# Nanobody swaps against a Gfo/Idh/MocA-like oxidoreductase domain

Target, a bacterial Gfo/Idh/MocA-like oxidoreductase N-terminal domain-containing protein: MNNKRLGIGFIGGGFITRFHIQSLLAVRDVDVIGVMSKTLKSAEESADLANQIGVGDNAKAYKSITDMIADPKINALWVCSPNFARIETFEEIANAISSGKR

Starting nanobody (VHH): QVQLVESGGGMVQPGGSLRLSCAASGFTFDDYAMSWVRRAPGKGPEWVSDIYGSGDLTYYADSVKGRFTISRDNAKNTLYLQMNSLKPEDTALYYCVKDNGGGSPPDGSWGQGTQVTVSS

The predicted pose of the binder on its target:
């Protein structure tokens, strides 16, 4: 059993991301740490939502994935709404980060 | 006011390379993801590649993965597409697209396109 808290970086800041952020109200030991989106404004809106509803741990919007994953609280990436063959699963991204590749 | 001007297209033989450029103006370039989309003769638009604001997160269509590289120079407000190992099926009009985050981009967020023709 893993007792470590999940610190989530979201990739995608639109409606789907905000839906998932709201769903985290029912999940324990998970914090939203960062959001990237195709626009900075959308990322800011989603990070602000996470902080407002209490699932954010000082969540911030990012334009750079390198800058976002440099935060030591992030140990999982959640890719929302790529509608192309490049969708990476949450588990694949989380495993890469958990193995110490940041 | 948004302007996107593509260049670098041309005719090339199969296996050849081209580098496309897109000069952007009228918006804060690094606040937006950018895309390349292509339209082959007689076909609808096909998404090619995306790049996020700072340039360190990229995605590719399966048909171009490993052959094409998207990049951006935010200091020059310029988007690039390096196309290697070109095939006849890559023949298309290539568009630079400002991605507004909502799926299909609105009118006025596309350049005029630059033609790439790959034939022997």

The site spans two target loops, one bearing Ser37, Lys38 and Thr39 and the other Lys63 and Ser64. Helix residues Leu40, Ile65 and Thr66 and strand residues Ile11 and Met36 adjoin them. Numbering is sequential along each chain and follows no antibody scheme.

All structures and binding outcomes here are computed, not measured. Each mutant is made from and compared with the parent sequence, the best design so far.

## 1. Mutant S54Q

Binder Ser54, in CDR2, hydrogen-bonds to the backbone of target Lys63 and rests against Ser64. The S54Q variant should bind less tightly than the parent sequence. It cannot be placed reliably on the target, so contacts do not explain the loss.

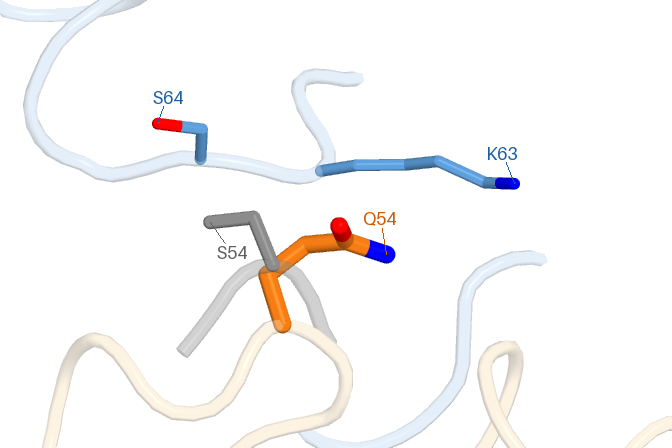
S54Q beside target Lys63 and Ser64, with the old side chain gray, the new one orange and target residues blue. Throughout, dashed lines are the polar contacts of just the one model drawn; the text goes by what most predictions agree on, which may be fewer bonds.

## 2. Mutant Y52F, D99Y

Binder Tyr52 lies against target Ile11, Met36, Ser37 and Lys38, while Asp99 in CDR3 forms a salt bridge with that lysine. The predicted result is a gain over the parent sequence, and both swaps are carried forward.

The pose shifts, with Phe52 keeping the same neighbors and Tyr99 leaning on Lys38. Phenylalanine may suit the partly hydrophobic patch, and tyrosine may cover the lysine's carbon chain, but neither swap can take the credit alone.

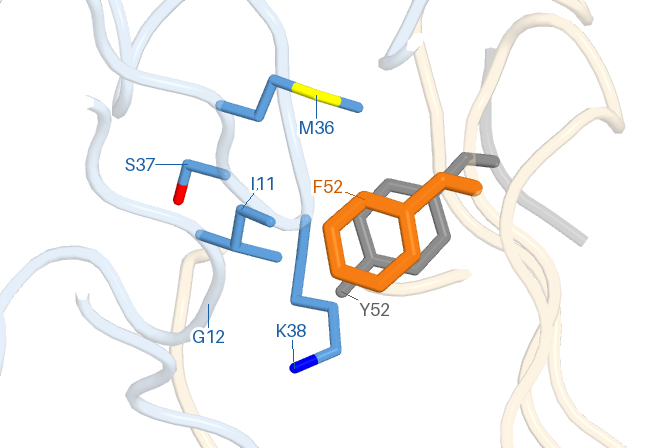
Y52F among target Ile11, Met36, Ser37 and Lys38.

## 3. Mutant G53E, S54Q

Binder Gly53 grazes target Lys63, whose backbone bonds to binder Ser54. Carrying G53E and S54Q, the binder is predicted to be greatly impaired. No dependable pose emerges, though two larger side chains may be hard to fit in this parent's CDR2.

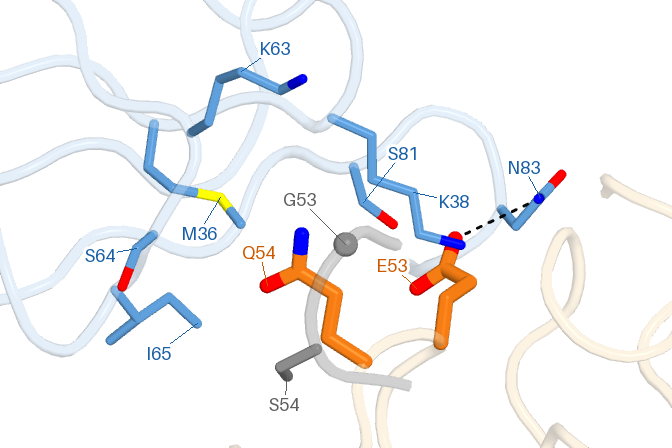
G53E and S54Q with target Met36, Lys38, Lys63, Ser64 and Ile65.

## 4. Mutant D50Y, F52D

In this parent, binder Asp50 only brushes target Lys38, and binder Phe52 covers the Ile11 and Met36 patch. When introduced together, D50Y and F52D are expected to impair binding severely. The binding mode is uncertain, but putting a charge against hydrophobic side chains is a plausible cost.

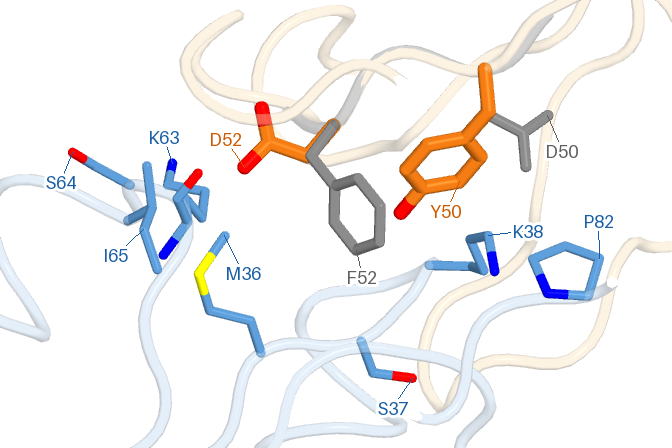
D50Y and F52D laid onto the earlier pose, near target Met36, Ser37 and Lys38.

## 5. Mutant Y32H, Y99Q

Binder Tyr32, in CDR1, touches target Thr39, and binder Tyr99 touches Lys38. Y32H with Y99Q leaves the nanobody a weaker binder in the prediction.

Both new residues keep those partners in a shifted pose, and binder Trp47 gains contact with target Phe84. The smaller, more polar side chains may pack less well than the tyrosines.

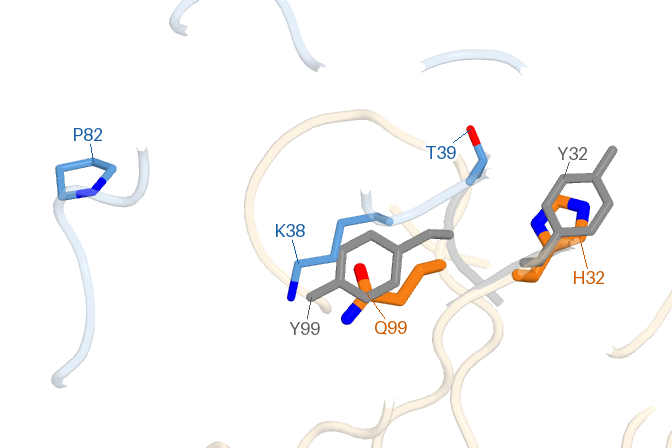
Y32H and Y99Q with target Lys38, Thr39 and Pro82.

## 6. Mutant F52I, S54G

Binder Phe52 sits on the patch around target Met36, and binder Ser54 meets Lys63 and Ser64. With F52I and S54G, predicted binding drops sharply. No convincing complex forms in the model. Branched isoleucine may be a poor substitute for a flat ring, although its effect is not isolated.

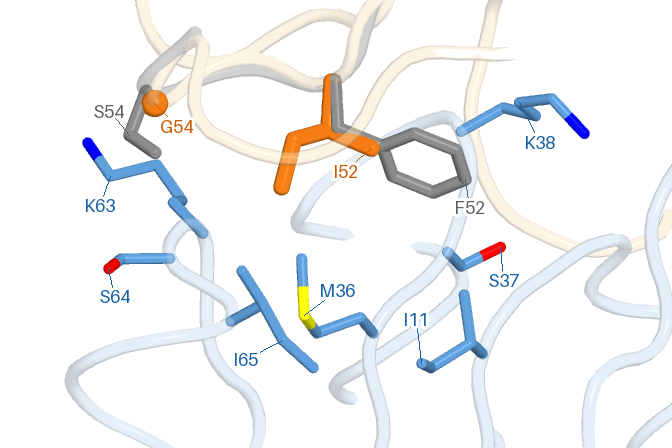
F52I and S54G laid onto the earlier pose, near target Ile11, Met36, Lys63 and Ser64.

## 7. Mutant D30E, A33E, D56A

Binder Asp30 pairs with target Lys63, binder Ala33 bonds backbone to backbone with Lys38, and binder Asp56 hydrogen-bonds to Ser64, Ile65 and Thr66. This variant should bind far less tightly than the parent sequence. Its pose is unresolved. Losing the Asp56 bonds or crowding position 33 could each be responsible.

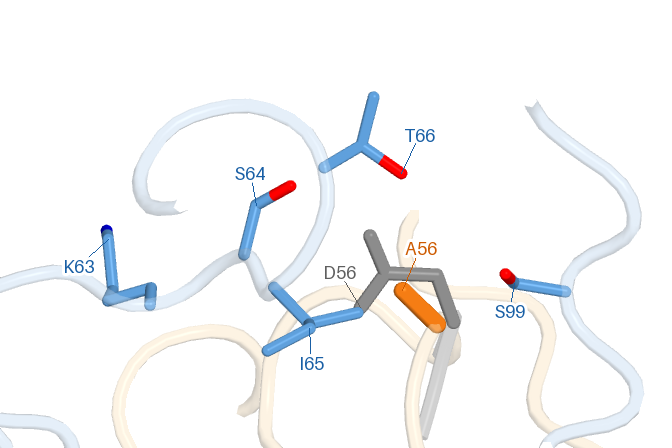
D56A laid onto the earlier pose, near target Ser64, Ile65 and Thr66.

## 8. Mutant P106F

Binder Pro106, in CDR3, makes no consistent contact with the target. The computed result for P106F is a gain in binding, and the swap joins the parent sequence.

Phe106 has no steady partner on the target either, so contacts do not explain the gain. Replacing a rigid proline might change how CDR3 sits.

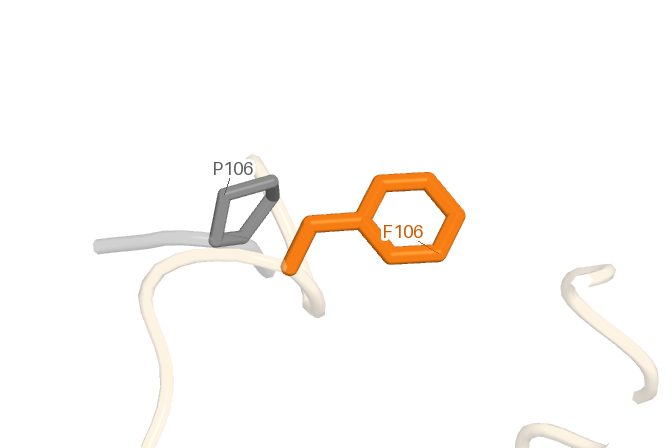
P106F, with no target residue close enough to draw.

## 9. Mutant F52M, D56G, N100D

Binder Phe52 covers the hydrophobic patch, Asp56 holds target Ser64 through Thr66, and binder Asn100 skims Thr39. Carrying these swaps, the binder is heavily impaired in modelled binding. It has no trustworthy pose, perhaps because the ring and the Asp56 carboxylate disappear together.

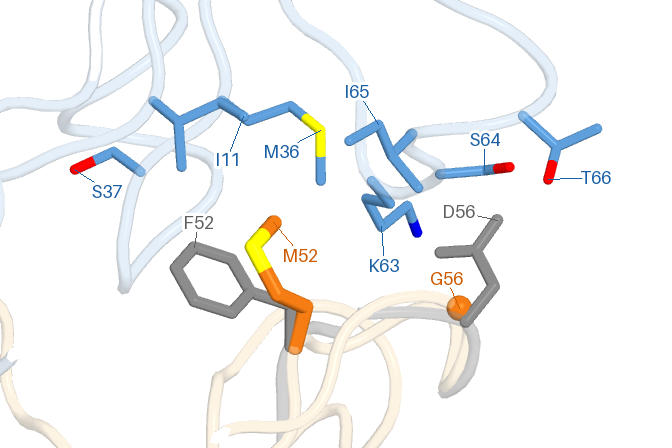
F52M and D56G laid onto the earlier pose, near target Ile11, Met36, Ser64 and Thr66.

## 10. Mutant D50Q, G103N

Binder Asp50 now forms a salt bridge with target Lys38, while binder Gly103 lightly touches Lys38 and Pro82. When introduced, D50Q and G103N are predicted to weaken binding greatly. The placement is unreliable. Neutral glutamine cannot keep the salt bridge, a likely cost, though G103N may contribute.

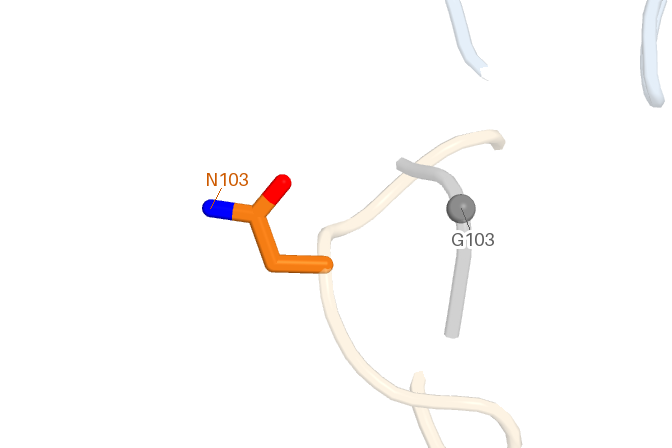
G103N laid onto the earlier pose, with no target residue close enough to draw.

## 11. Mutant S54G, Y99D

Binder Ser54 contacts target Lys63 and Ser64, and binder Tyr99 lies along Lys38. S54G with Y99D leaves the nanobody about as good a binder by prediction, and the parent sequence stays.

Gly54 keeps the backbone-to-backbone bond with Lys63, which needs no side chain, and Asp99 still touches Lys38. Both swaps may be tolerated here, or their effects may cancel.

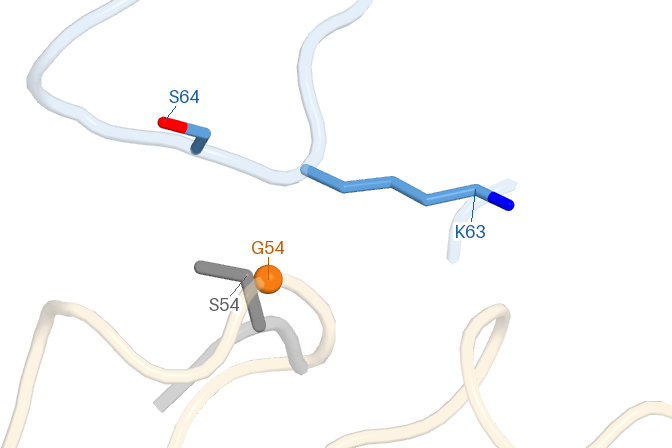
S54G beside target Lys63 and Ser64.

## 12. Mutant G53E, S54Q, G103D

Binder Gly53 grazes target Lys63, binder Ser54 bonds to its backbone, and binder Gly103 just reaches Lys38 and Pro82. With these swaps, predicted binding goes up, and all three are carried forward.

Glu53 hydrogen-bonds to the backbone of target Leu40 and lies against Lys63. Gln54 keeps the backbone-to-backbone bond and touches Lys63 and Ser64, while Asp103 meets Pro82. Binder Asp30 adds a backbone hydrogen bond to Lys63.

The same CDR2 pair fares badly in mutant 3. The differences are G103D and the inherited P106F, so one or both of these CDR3 swaps probably lets the pair fit.

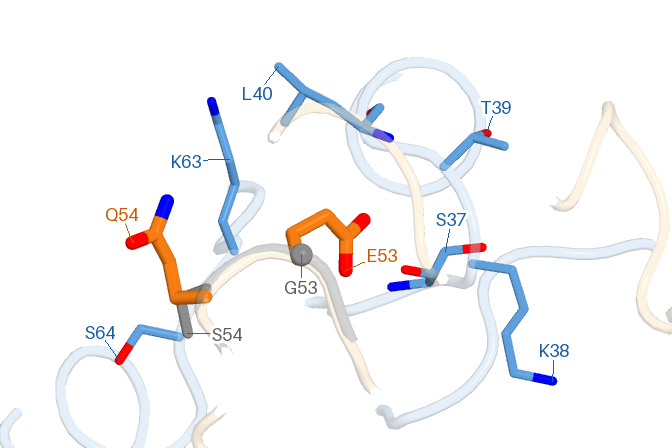
G53E and S54Q near target Leu40, Lys63 and Ser64, with the old binder laid onto the new pose.

## 13. Mutant D31R, Y32N, N100R

Binder Asp31 contacts target Leu40 and forms a salt bridge with Lys63. Binder Tyr32 rests on target Thr39, which Asn100 brushes. This variant should bind much less tightly than the parent sequence.

Arg31 keeps Leu40 but trades Lys63 for target Glu44. Asn32 and Arg100 make only glancing contacts, and binder Asp30 loses its backbone bond to Lys63, although Asp103 gains target Gly13. The new salt bridge apparently cannot offset a looser fit at Lys63 and Thr39.

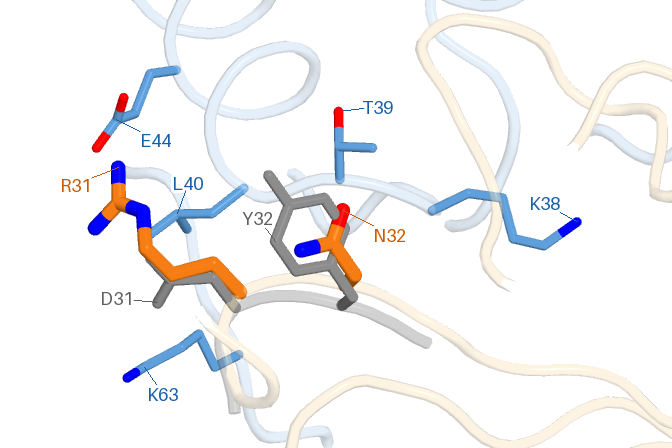
D31R and Y32N with target Thr39, Leu40, Glu44 and Lys63.

## 14. Mutant D56Q

Binder Asp56 hydrogen-bonds to target Ser64 and Thr66 and to the backbone of Ile65 and Thr66. The predicted result for D56Q is a large loss of binding, with no settled pose.

This single swap shows that the position matters. A short, charged carboxylate suits the exposed backbone amides at the start of a helix, and longer, neutral glutamine probably cannot reproduce that fit.

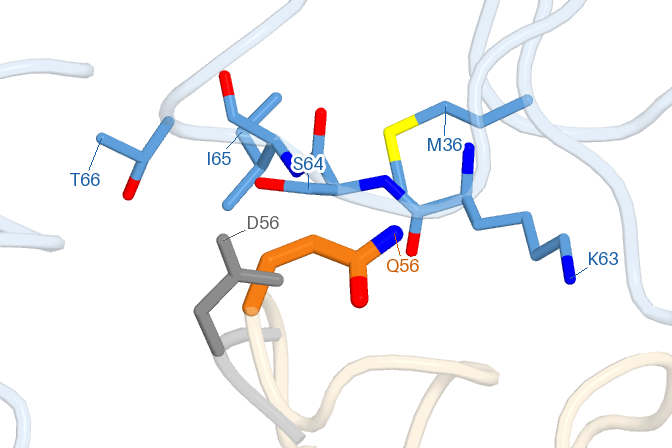
D56Q laid onto the earlier pose, near target Ser64, Ile65 and Thr66.

## 15. Mutant D31R, Y32R, G101N

Binder Asp31 engages target Leu40 and Lys63, binder Tyr32 lies on Thr39, and binder Gly101 skims that threonine. Carrying these swaps, the binder is expected to be severely impaired.

The arginines keep the Leu40 and Thr39 contacts, but Asn101 has no stable partner. Target Lys63 loses its salt bridge to position 31 and its bond to the Asp30 backbone. As in mutant 13, positive charge may be unwelcome near the target's lysines.

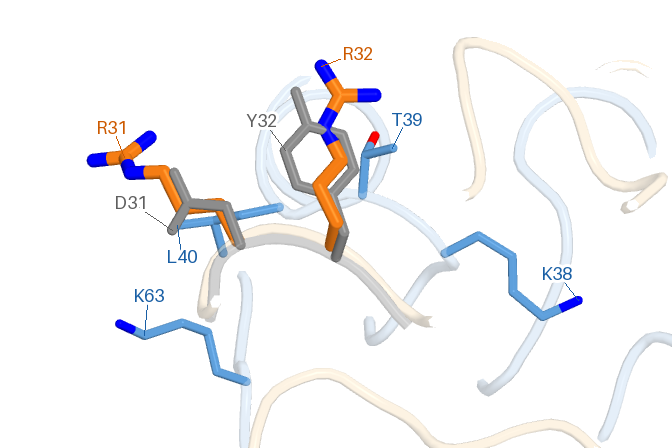
D31R and Y32R with target Lys38, Thr39, Leu40 and Lys63.

## 16. Mutant Y99E, D103L

Binder Tyr99 now hydrogen-bonds to target Lys38 as well as lying against it, and binder Asp103 touches Pro82. Y99E with D103L leaves the nanobody a far weaker binder in the model. No clear pose results, and losing either the ring or Asp103 could be the cause.

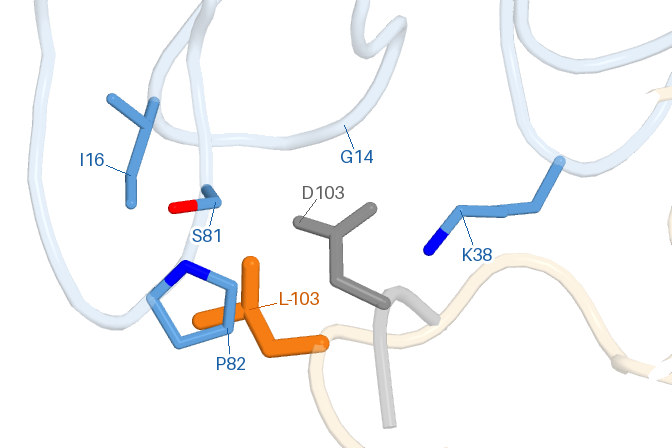
D103L laid onto the earlier pose, near target Gly14, Lys38 and Pro82.

## 17. Mutant Y99D

Binder Tyr99 gives target Lys38 both packing and a hydrogen bond. Y99D is predicted to leave a much weaker binder, with no reliable pose.

Aspartate is accommodated here in the starting design and mutant 11, so its cost seems to depend on context. With Glu53 and Asp103 present, another acid may be too much.

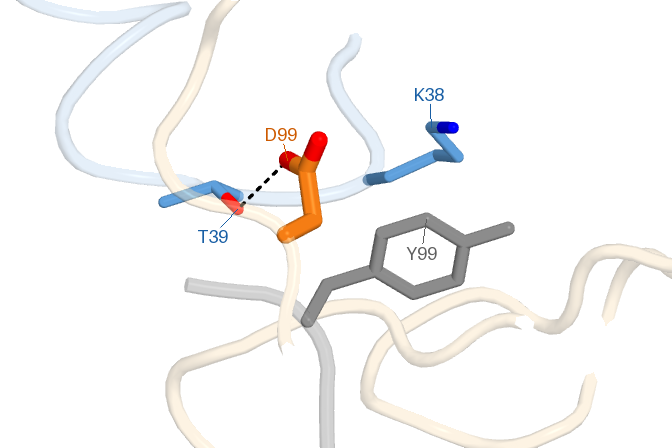
Y99D beside target Lys38 and Thr39.

## Final design and what the target wants

The best design is mutant 12, predicted to bind far better than the start, with a confidently modelled interface. It carries Y52F, G53E, S54Q, D99Y, G103D and P106F.

Final sequence: QVQLVESGGGMVQPGGSLRLSCAASGFTFDDYAMSWVRRAPGKGPEWVSDIFEQGDLTYYADSVKGRFTISRDNAKNTLYLQMNSLKPEDTALYYCVKYNGGDSPFDGSWGQGTQVTVSS

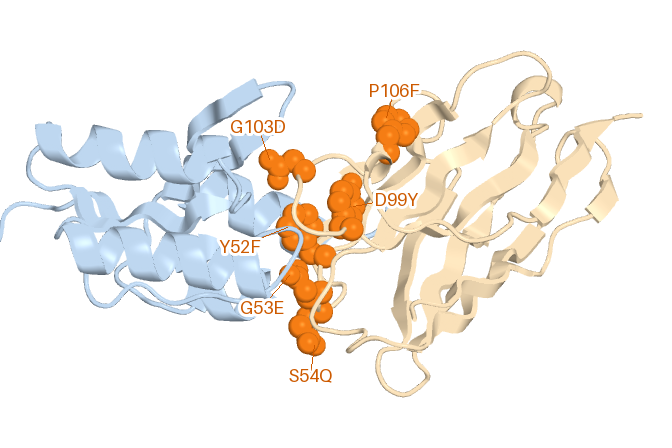
The final complex, with the target pale blue, the binder pale orange and side chains that differ from the start as orange spheres.

The predictions favor aspartate at binder position 56, against target Ser64 through Thr66, and tyrosine at 99, against Lys38, at least in the final sequence. Combined swaps also suggest keeping an aromatic ring at 52 on target Ile11 and Met36, tyrosine at 32 on Thr39, and acids facing the lysines: Asp50 for Lys38, and Asp30 and Asp31 for Lys63. Binder Phe106 helps without steady contact, while Glu53 and Gln54 appear favorable only alongside it and Asp103.

The predictions argue against replacing Asp56, removing the ring at 52, putting arginines in CDR1, or returning an acid to position 99 of the final design.